Scientist: The target is a PAS domain-containing protein from Loktanella: MHPVPPPTGPLPDPLAHLSPQAARLLSVLEADWRTISRTSPVPRHADIDPLALHAALPHAFVAQRTGLDALRIRVAGQALHDGLGFDPWGMSVGCFFTDDAGARVVALVQDCLADPAILGVPLIGTRRFGWHPVRGHLLALPLADATGQVTKVMGAIVSHDTRTRSGLRWDMAAAPAIRRQVLGRQFADSRASDPVQPGLRLVVDNTRT

The starting minibinder is: PSKEFLNILARYYDFFIEIGIPKLLEYIKKFAGGDEEFVKEIEEALSEPDPEKRKEKFMEVLKKFA

Colleague: All structures and binding effects here are computed predictions, not experimental measurements.

Scientist: Consider p.Ile19Val, in the binder's first helix. Does it raise, lower or preserve binding?

Colleague: It roughly preserves predicted binding, so the starting design stays. Valine is one carbon smaller but rests against the same target residues, Ala46 and Pro50. Binder Phe16 also picks up target Leu51, with no evident benefit.

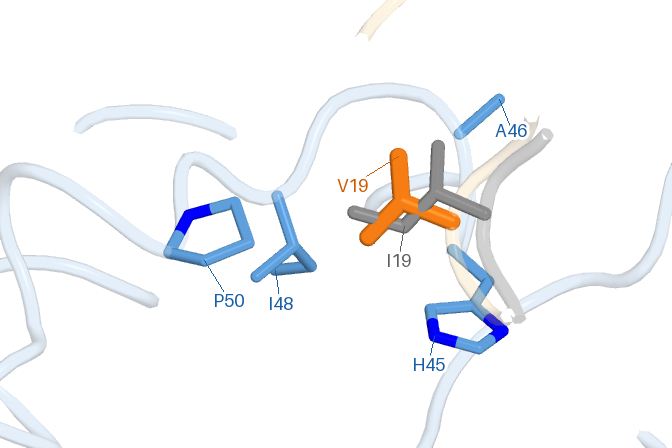
Binder p.Ile19Val beside target His45, Ala46, Ile48 and Pro50, with the old side chain gray, the new one orange and target residues blue. Each close-up shows one of several predicted models, with close polar atoms joined by dashes; the discussion ignores those that don't recur across predictions.

Scientist: Is a variant with p.Glu18Asp in the first helix and p.Tyr27Ile in the second a tighter or looser binder?

Colleague: Tighter, as modelled, and both mutations carry forward. Asp18 keeps glutamate's contacts with target His45, Arg74 and Val75, adding a hydrogen bond to His45 and a salt bridge with Arg74. Binder Tyr27 lies against target Asp49 and Pro50 and hydrogen-bonds to the Ile48 backbone, whereas isoleucine only grazes Asp49 and Leu51. Binder Phe16 gains target Leu51, and binder Ile19 gains target Ile48. The shorter acid may place its charge better, but neither mutation is tested alone.

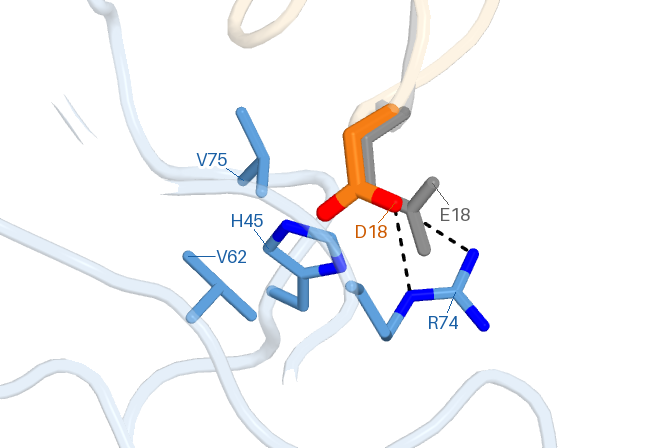
Binder p.Glu18Asp with target His45, Val62, Arg74 and Val75.

Scientist: On this new background, is p.Ile19Val a gain or a loss?

Colleague: Seemingly a large predicted gain, giving the best design so far. Valine keeps target Ala46, Ile48 and Pro50 but leaves His45, and binder Tyr12 loses its hydrogen bond to the target's His54 backbone. Those losses don't explain the improvement. Perhaps valine fits better once Asp18 and Ile27 are present; a mutation's value can depend on its surroundings.

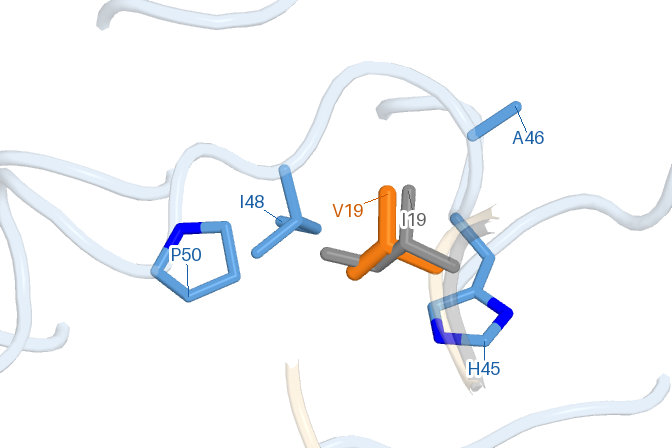
Binder p.Ile19Val among target His45, Ala46, Ile48 and Pro50.

Scientist: Suppose p.Val19Glu is introduced. What happens to binding?

Colleague: It is expected to weaken sharply, so valine stays. The variant has no reliable placement on the target. Valine sits against target Ala46, Ile48 and Pro50, and a charge there would probably give up water without finding a partner.

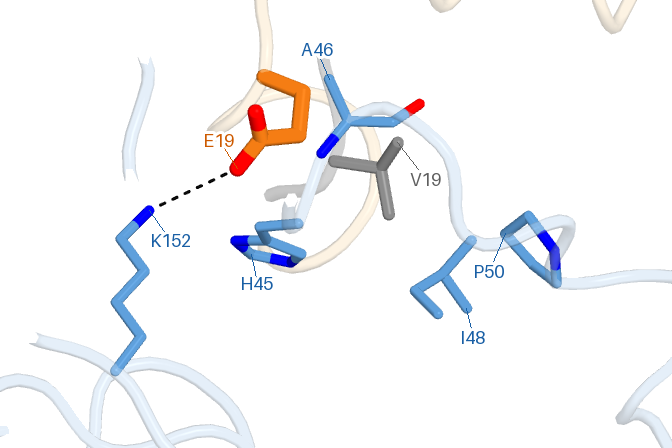
Binder p.Val19Glu with target His45, Ala46, Ile48, Pro50 and Lys152.

Scientist: Take p.Phe15Leu, one helical turn earlier. Does it raise, lower or preserve binding?

Colleague: It lowers predicted binding greatly and is dropped. Binder Phe15 spans target Leu57, Ala60, Phe61, Val75, Ala76 and Gly77. With leucine, the bound arrangement is uncertain. Although still hydrophobic, leucine probably cannot fill that broad site as the flat ring does.

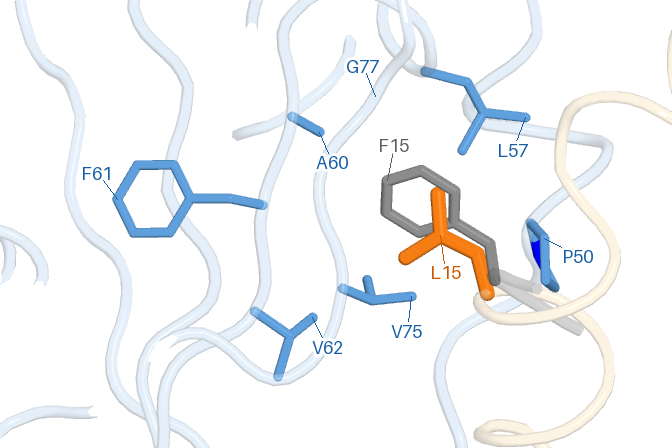
Binder p.Phe15Leu with target residues including Leu57, Ala60, Phe61 and Val75.

Scientist: Relative to the best design so far, is p.Tyr12Gly tighter or looser?

Colleague: Much looser, by prediction. From the first helix, tyrosine covers target His54, Leu57 and Pro58, while glycine hardly reaches Leu57. Binder Arg11 gains target Pro58, but binder Val19 loses target Ile48. Removing the ring likely leaves a gap, and glycine may also loosen the helix.

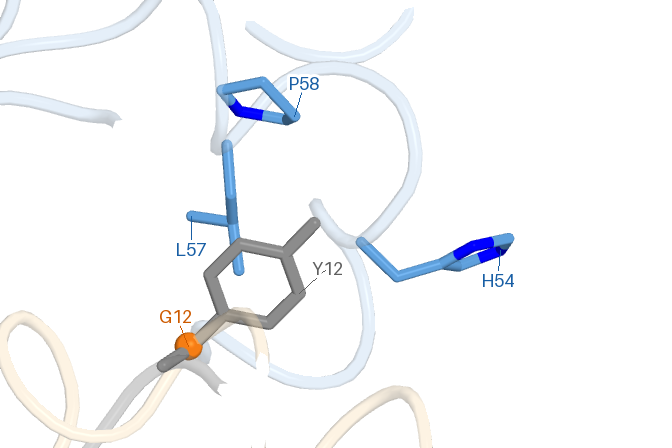
Binder p.Tyr12Gly beside target His54, Leu57 and Pro58.

Scientist: Would you call p.Phe5Pro, early in the first helix, a gain or a loss?

Colleague: A loss, as computed. Phenylalanine leans on target Leu51, which proline only brushes. The reduced hydrophobic contact is a plausible cause, and proline, lacking a backbone amide hydrogen, may disturb the helix too.

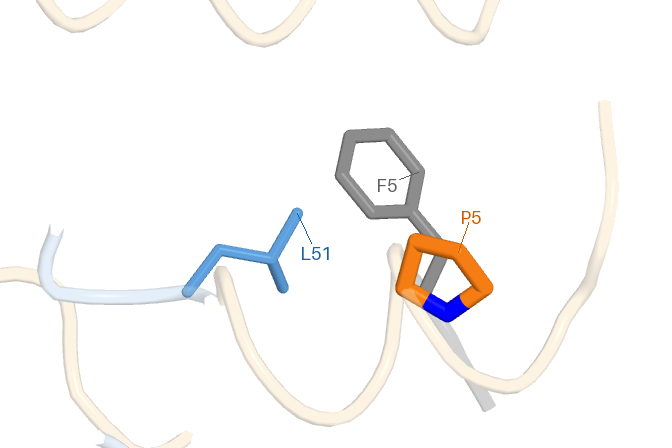
Binder p.Phe5Pro next to target Leu51.

Scientist: What happens if that helix carries p.Ile8Gln?

Colleague: Predicted binding weakens greatly, so isoleucine stays. Glutamine still meets target Leu51 and His54 and adds a hydrogen bond to His54, while binder Tyr12 regains its bond to that residue's backbone. Binder Ile27, however, loses target Leu51. The extra hydrogen bonds apparently fail to repay the cost of putting a polar group beside leucine.

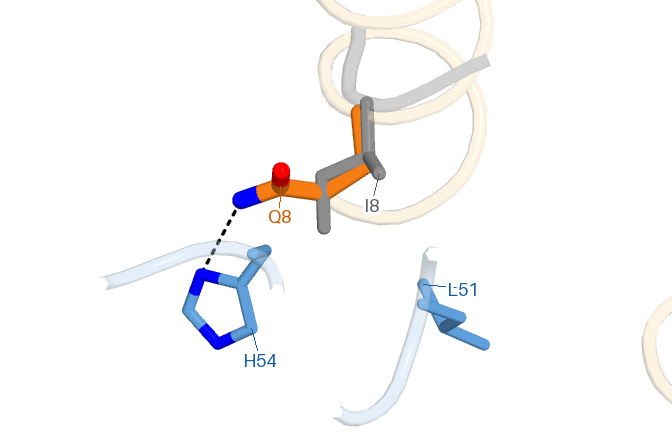
Binder p.Ile8Gln with target Leu51 and His54.

Scientist: Consider p.Phe5Tyr together with p.Lys23Thr, in the second helix. Does binding rise, fall or hold?

Colleague: It falls steeply in the prediction, and no dependable complex emerges. In the best design so far, binder Phe5 contacts target Leu51 and binder Lys23 contacts target Asp49. The mutations add a hydroxyl near a hydrophobic contact and remove a positive charge near an acid. Either could hurt, and this trial cannot separate them.

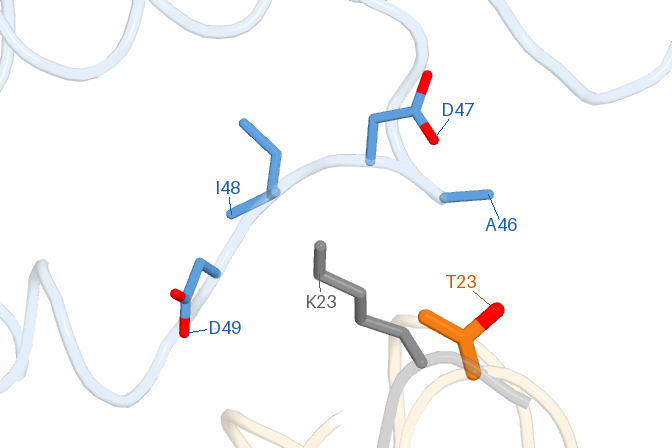
Binder p.Lys23Thr, with the variant laid onto the earlier design's pose, near target Ala46, Asp47, Ile48 and Asp49.

Scientist: Is the variant combining p.Tyr12Val and p.Phe15Met tighter or looser?

Colleague: Far looser, as modelled, with its position on the target unresolved. It gives up both the ring against target His54, Leu57 and Pro58 and the ring in the site around Ala60 and Val75. Short valine and flexible methionine may replace those surfaces poorly, though their separate costs are unknown.

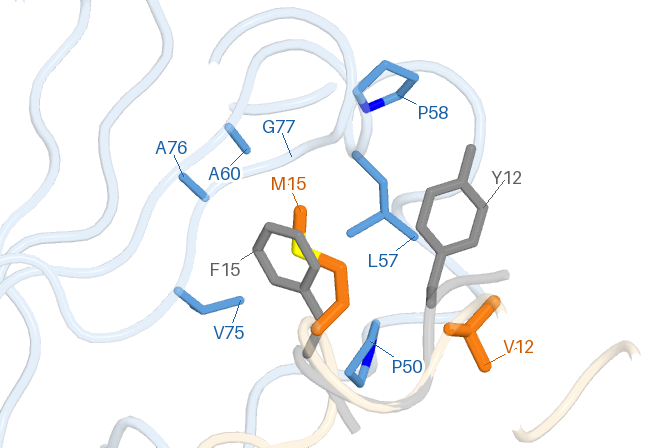
Binder p.Tyr12Val and p.Phe15Met with target residues including Leu57, Pro58, Ala60 and Val75.

Scientist: In your view, is p.Asp14Phe a gain or a loss?

Colleague: Seemingly a heavy loss of predicted binding. This first-helix aspartate only skims target Val75, yet the variant cannot be placed with confidence. The contacts don't explain so large an effect.

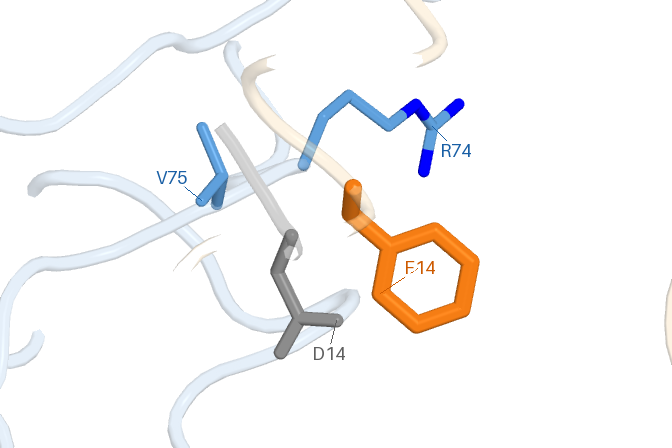
Binder p.Asp14Phe near target Arg74 and Val75.

Scientist: Suppose p.Glu4Ile and p.Phe15Pro both enter the first helix. What follows?

Colleague: Binding is expected to weaken severely, and the docking is uncertain. Binder Glu4 has no lasting target contact, whereas binder Phe15 fills the site around target Leu57, Ala60 and Val75. Proline removes that ring and could kink the helix, making it the likelier cause, although the trial doesn't isolate it.

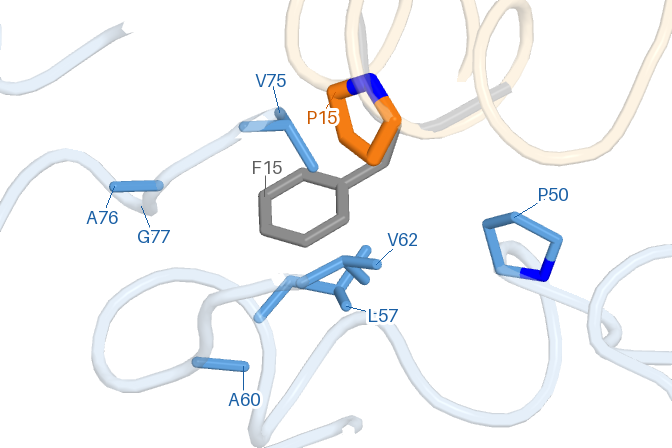
Binder p.Phe15Pro, with the variant superimposed on the earlier design's pose, near target Leu57, Ala60, Val75 and their neighbors.

Scientist: Does p.Val19Trp raise, lower or preserve binding?

Colleague: It lowers computed binding substantially. Tryptophan keeps target Ile48 and Pro50, trades Ala46 for His45 and Met154, and hydrogen-bonds to the backbones of His45 and Ile48. Binder Ile27 gains target Pro50, while binder Lys23 loses target Asp49. The contacts alone don't account for the drop, but the bulky ring may strain a fit that suits valine.

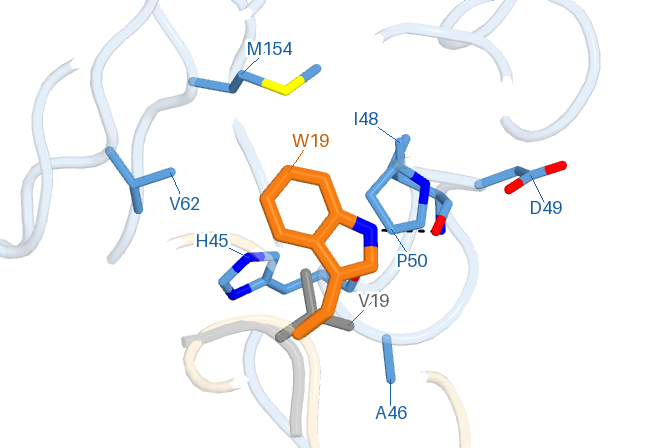
Binder p.Val19Trp with target residues including His45, Ile48, Pro50 and Met154.

Scientist: Against the best design so far, is p.Phe15Val tighter or looser?

Colleague: Much looser, the prediction says, with no trustworthy bound structure. Valine probably cannot stretch from target Leu57 across to Val75 as phenylalanine does. As with leucine, being hydrophobic seems insufficient here.

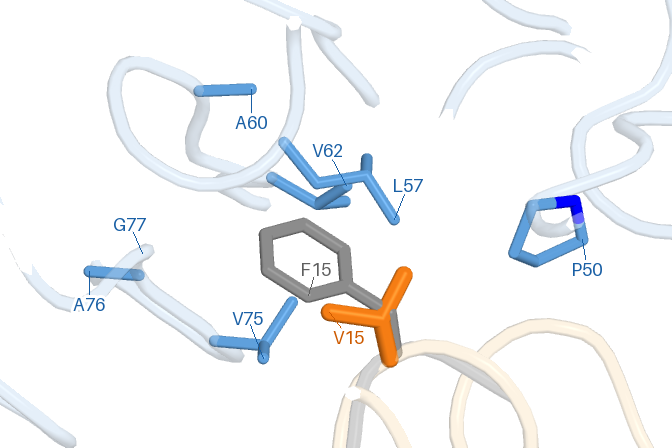
Binder p.Phe15Val, with the variant overlaid on the earlier design's pose, among target residues including Leu57, Ala60 and Val75.

Scientist: Is p.Ile8Val with p.Phe15Trp a gain or a loss?

Colleague: A predicted loss, so neither is kept. Binder position 8 retains target Leu51 but loses His54. Tryptophan occupies much of phenylalanine's site, adding target Pro50 and Val62 and dropping Gly77, while binder Asp18 stops packing against target His45. The site seems able to admit a larger ring, but either mutation could cause the decline.

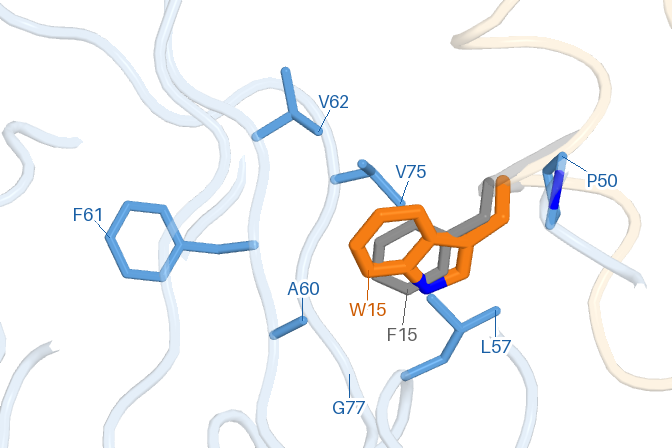
Binder p.Phe15Trp with target residues including Pro50, Leu57, Phe61 and Val62.

Scientist: Suppose the binder takes p.Tyr12His. What happens to binding?

Colleague: It is predicted to improve, and this becomes the best design so far. Histidine keeps tyrosine's contacts with target His54, Leu57 and Pro58 and adds a hydrogen bond to the His54 backbone. The smaller ring may bring a donor to the right distance while preserving the packing that glycine loses.

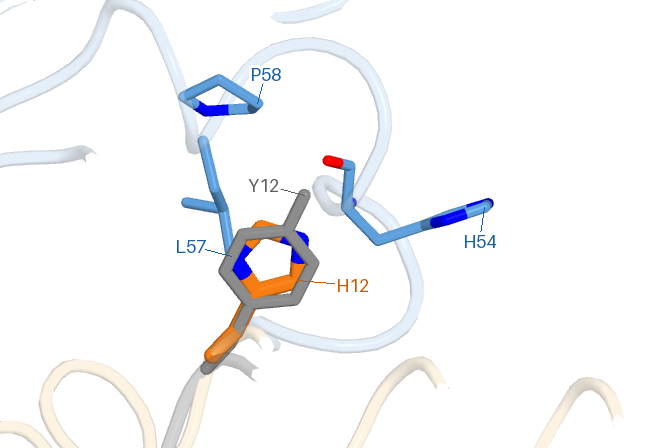
Binder p.Tyr12His beside target His54, Leu57 and Pro58.

Scientist: Consider p.Val19Ile, restoring the starting residue. Does binding rise, fall or hold?

Colleague: It falls, as modelled, so valine stays. Where valine meets target Ala46, Ile48 and Pro50, isoleucine now meets only Pro50. Binder Phe15 gains target Pro50, but binder Lys23 and Ile27 lose target Asp49 and Leu51, respectively. In this background, the extra carbon may nudge the second helix away.

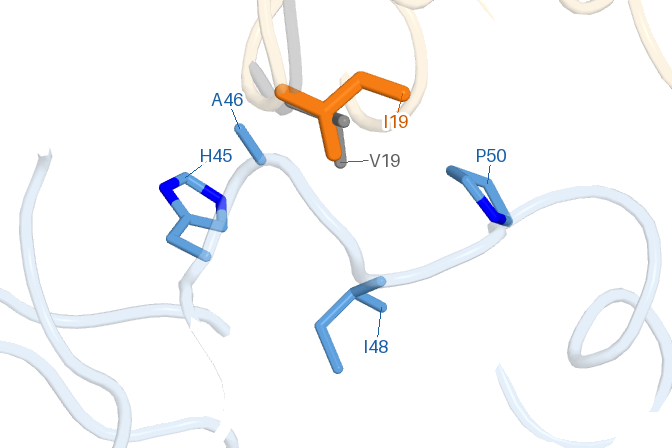
Binder p.Val19Ile among target His45, Ala46, Ile48 and Pro50.

Scientist: Is p.His12Trp, paired with the loop mutation p.Asp35Asn, tighter or looser?

Colleague: Far looser by prediction, and the binder shifts. Tryptophan leaves target His54 and Pro58, hydrogen-bonds to the Leu57 backbone and lies against Leu57, Ala60, Phe61, Val62 and Val75. Binder Phe5 and Ile8 lose target Leu51, and binder Phe15 loses target Leu57. Binder Ile8 moves onto target Leu57 and Pro58, and binder Arg11 hydrogen-bonds to target Gln78. Tryptophan may be competing for the site binder Phe15 uses. Binder position 35 makes no persistent contact either way, though its effect cannot be excluded.

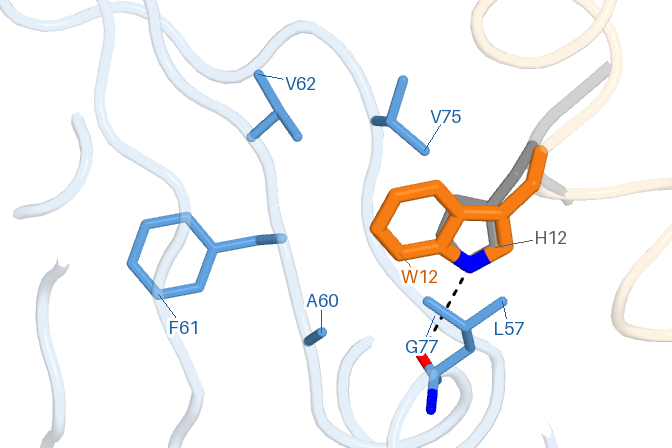
Binder p.His12Trp, with the old binder laid onto the new pose, near target Leu57, Ala60, Phe61, Val62, Val75 and Gly77.

Scientist: Which design is best overall?

Colleague: The one carrying p.Tyr12His, p.Glu18Asp, p.Ile19Val and p.Tyr27Ile. It is predicted to bind far better than the start, with a confidently modelled interface: PSKEFLNILARHYDFFIDVGIPKLLEIIKKFAGGDEEFVKEIEEALSEPDPEKRKEKFMEVLKKFA

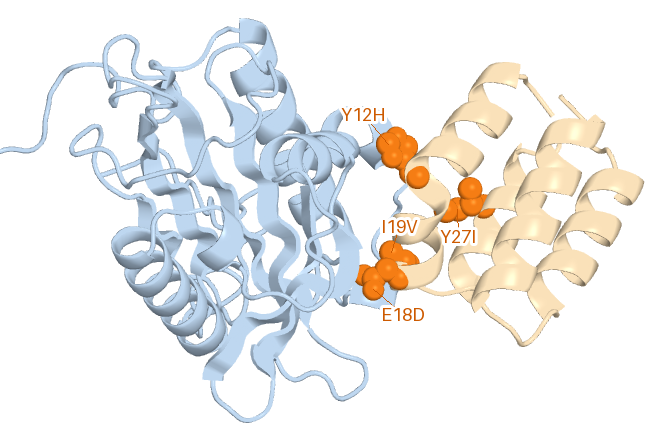
The whole final complex, with the target pale blue, the binder pale orange and side chains that differ from the start as orange spheres.

Scientist: What does this target want from a binder?

Colleague: The predictions favor a mostly hydrophobic helix face with closely fitted side chains. Binder Phe15 supplies a broad ring for the site around target Leu57, Ala60, Phe61 and Val75. Binder position 19 favors compact, nonpolar valine against target Ala46, Ile48 and Pro50, at least alongside binder Asp18 and Ile27. Binder Phe5, Ile8, Phe16, Ile27 and Phe31 gather around target Leu51.

Among polar contacts, they favor binder His12, a small ring that both packs and hydrogen-bonds to the target's His54 backbone. Binder Asp18, favored jointly with Ile27, offers a short acid to target His45 and Arg74, and binder Lys23 lies by target Asp49.

On the binder, the predictions argue against shrinking Phe15, putting charge or bulk at 19, stripping the ring from 12, making 8 polar, placing phenylalanine at 14 or introducing proline into the first helix. They favor an added hydrogen bond only where the side chain also suits the space and chemistry around it.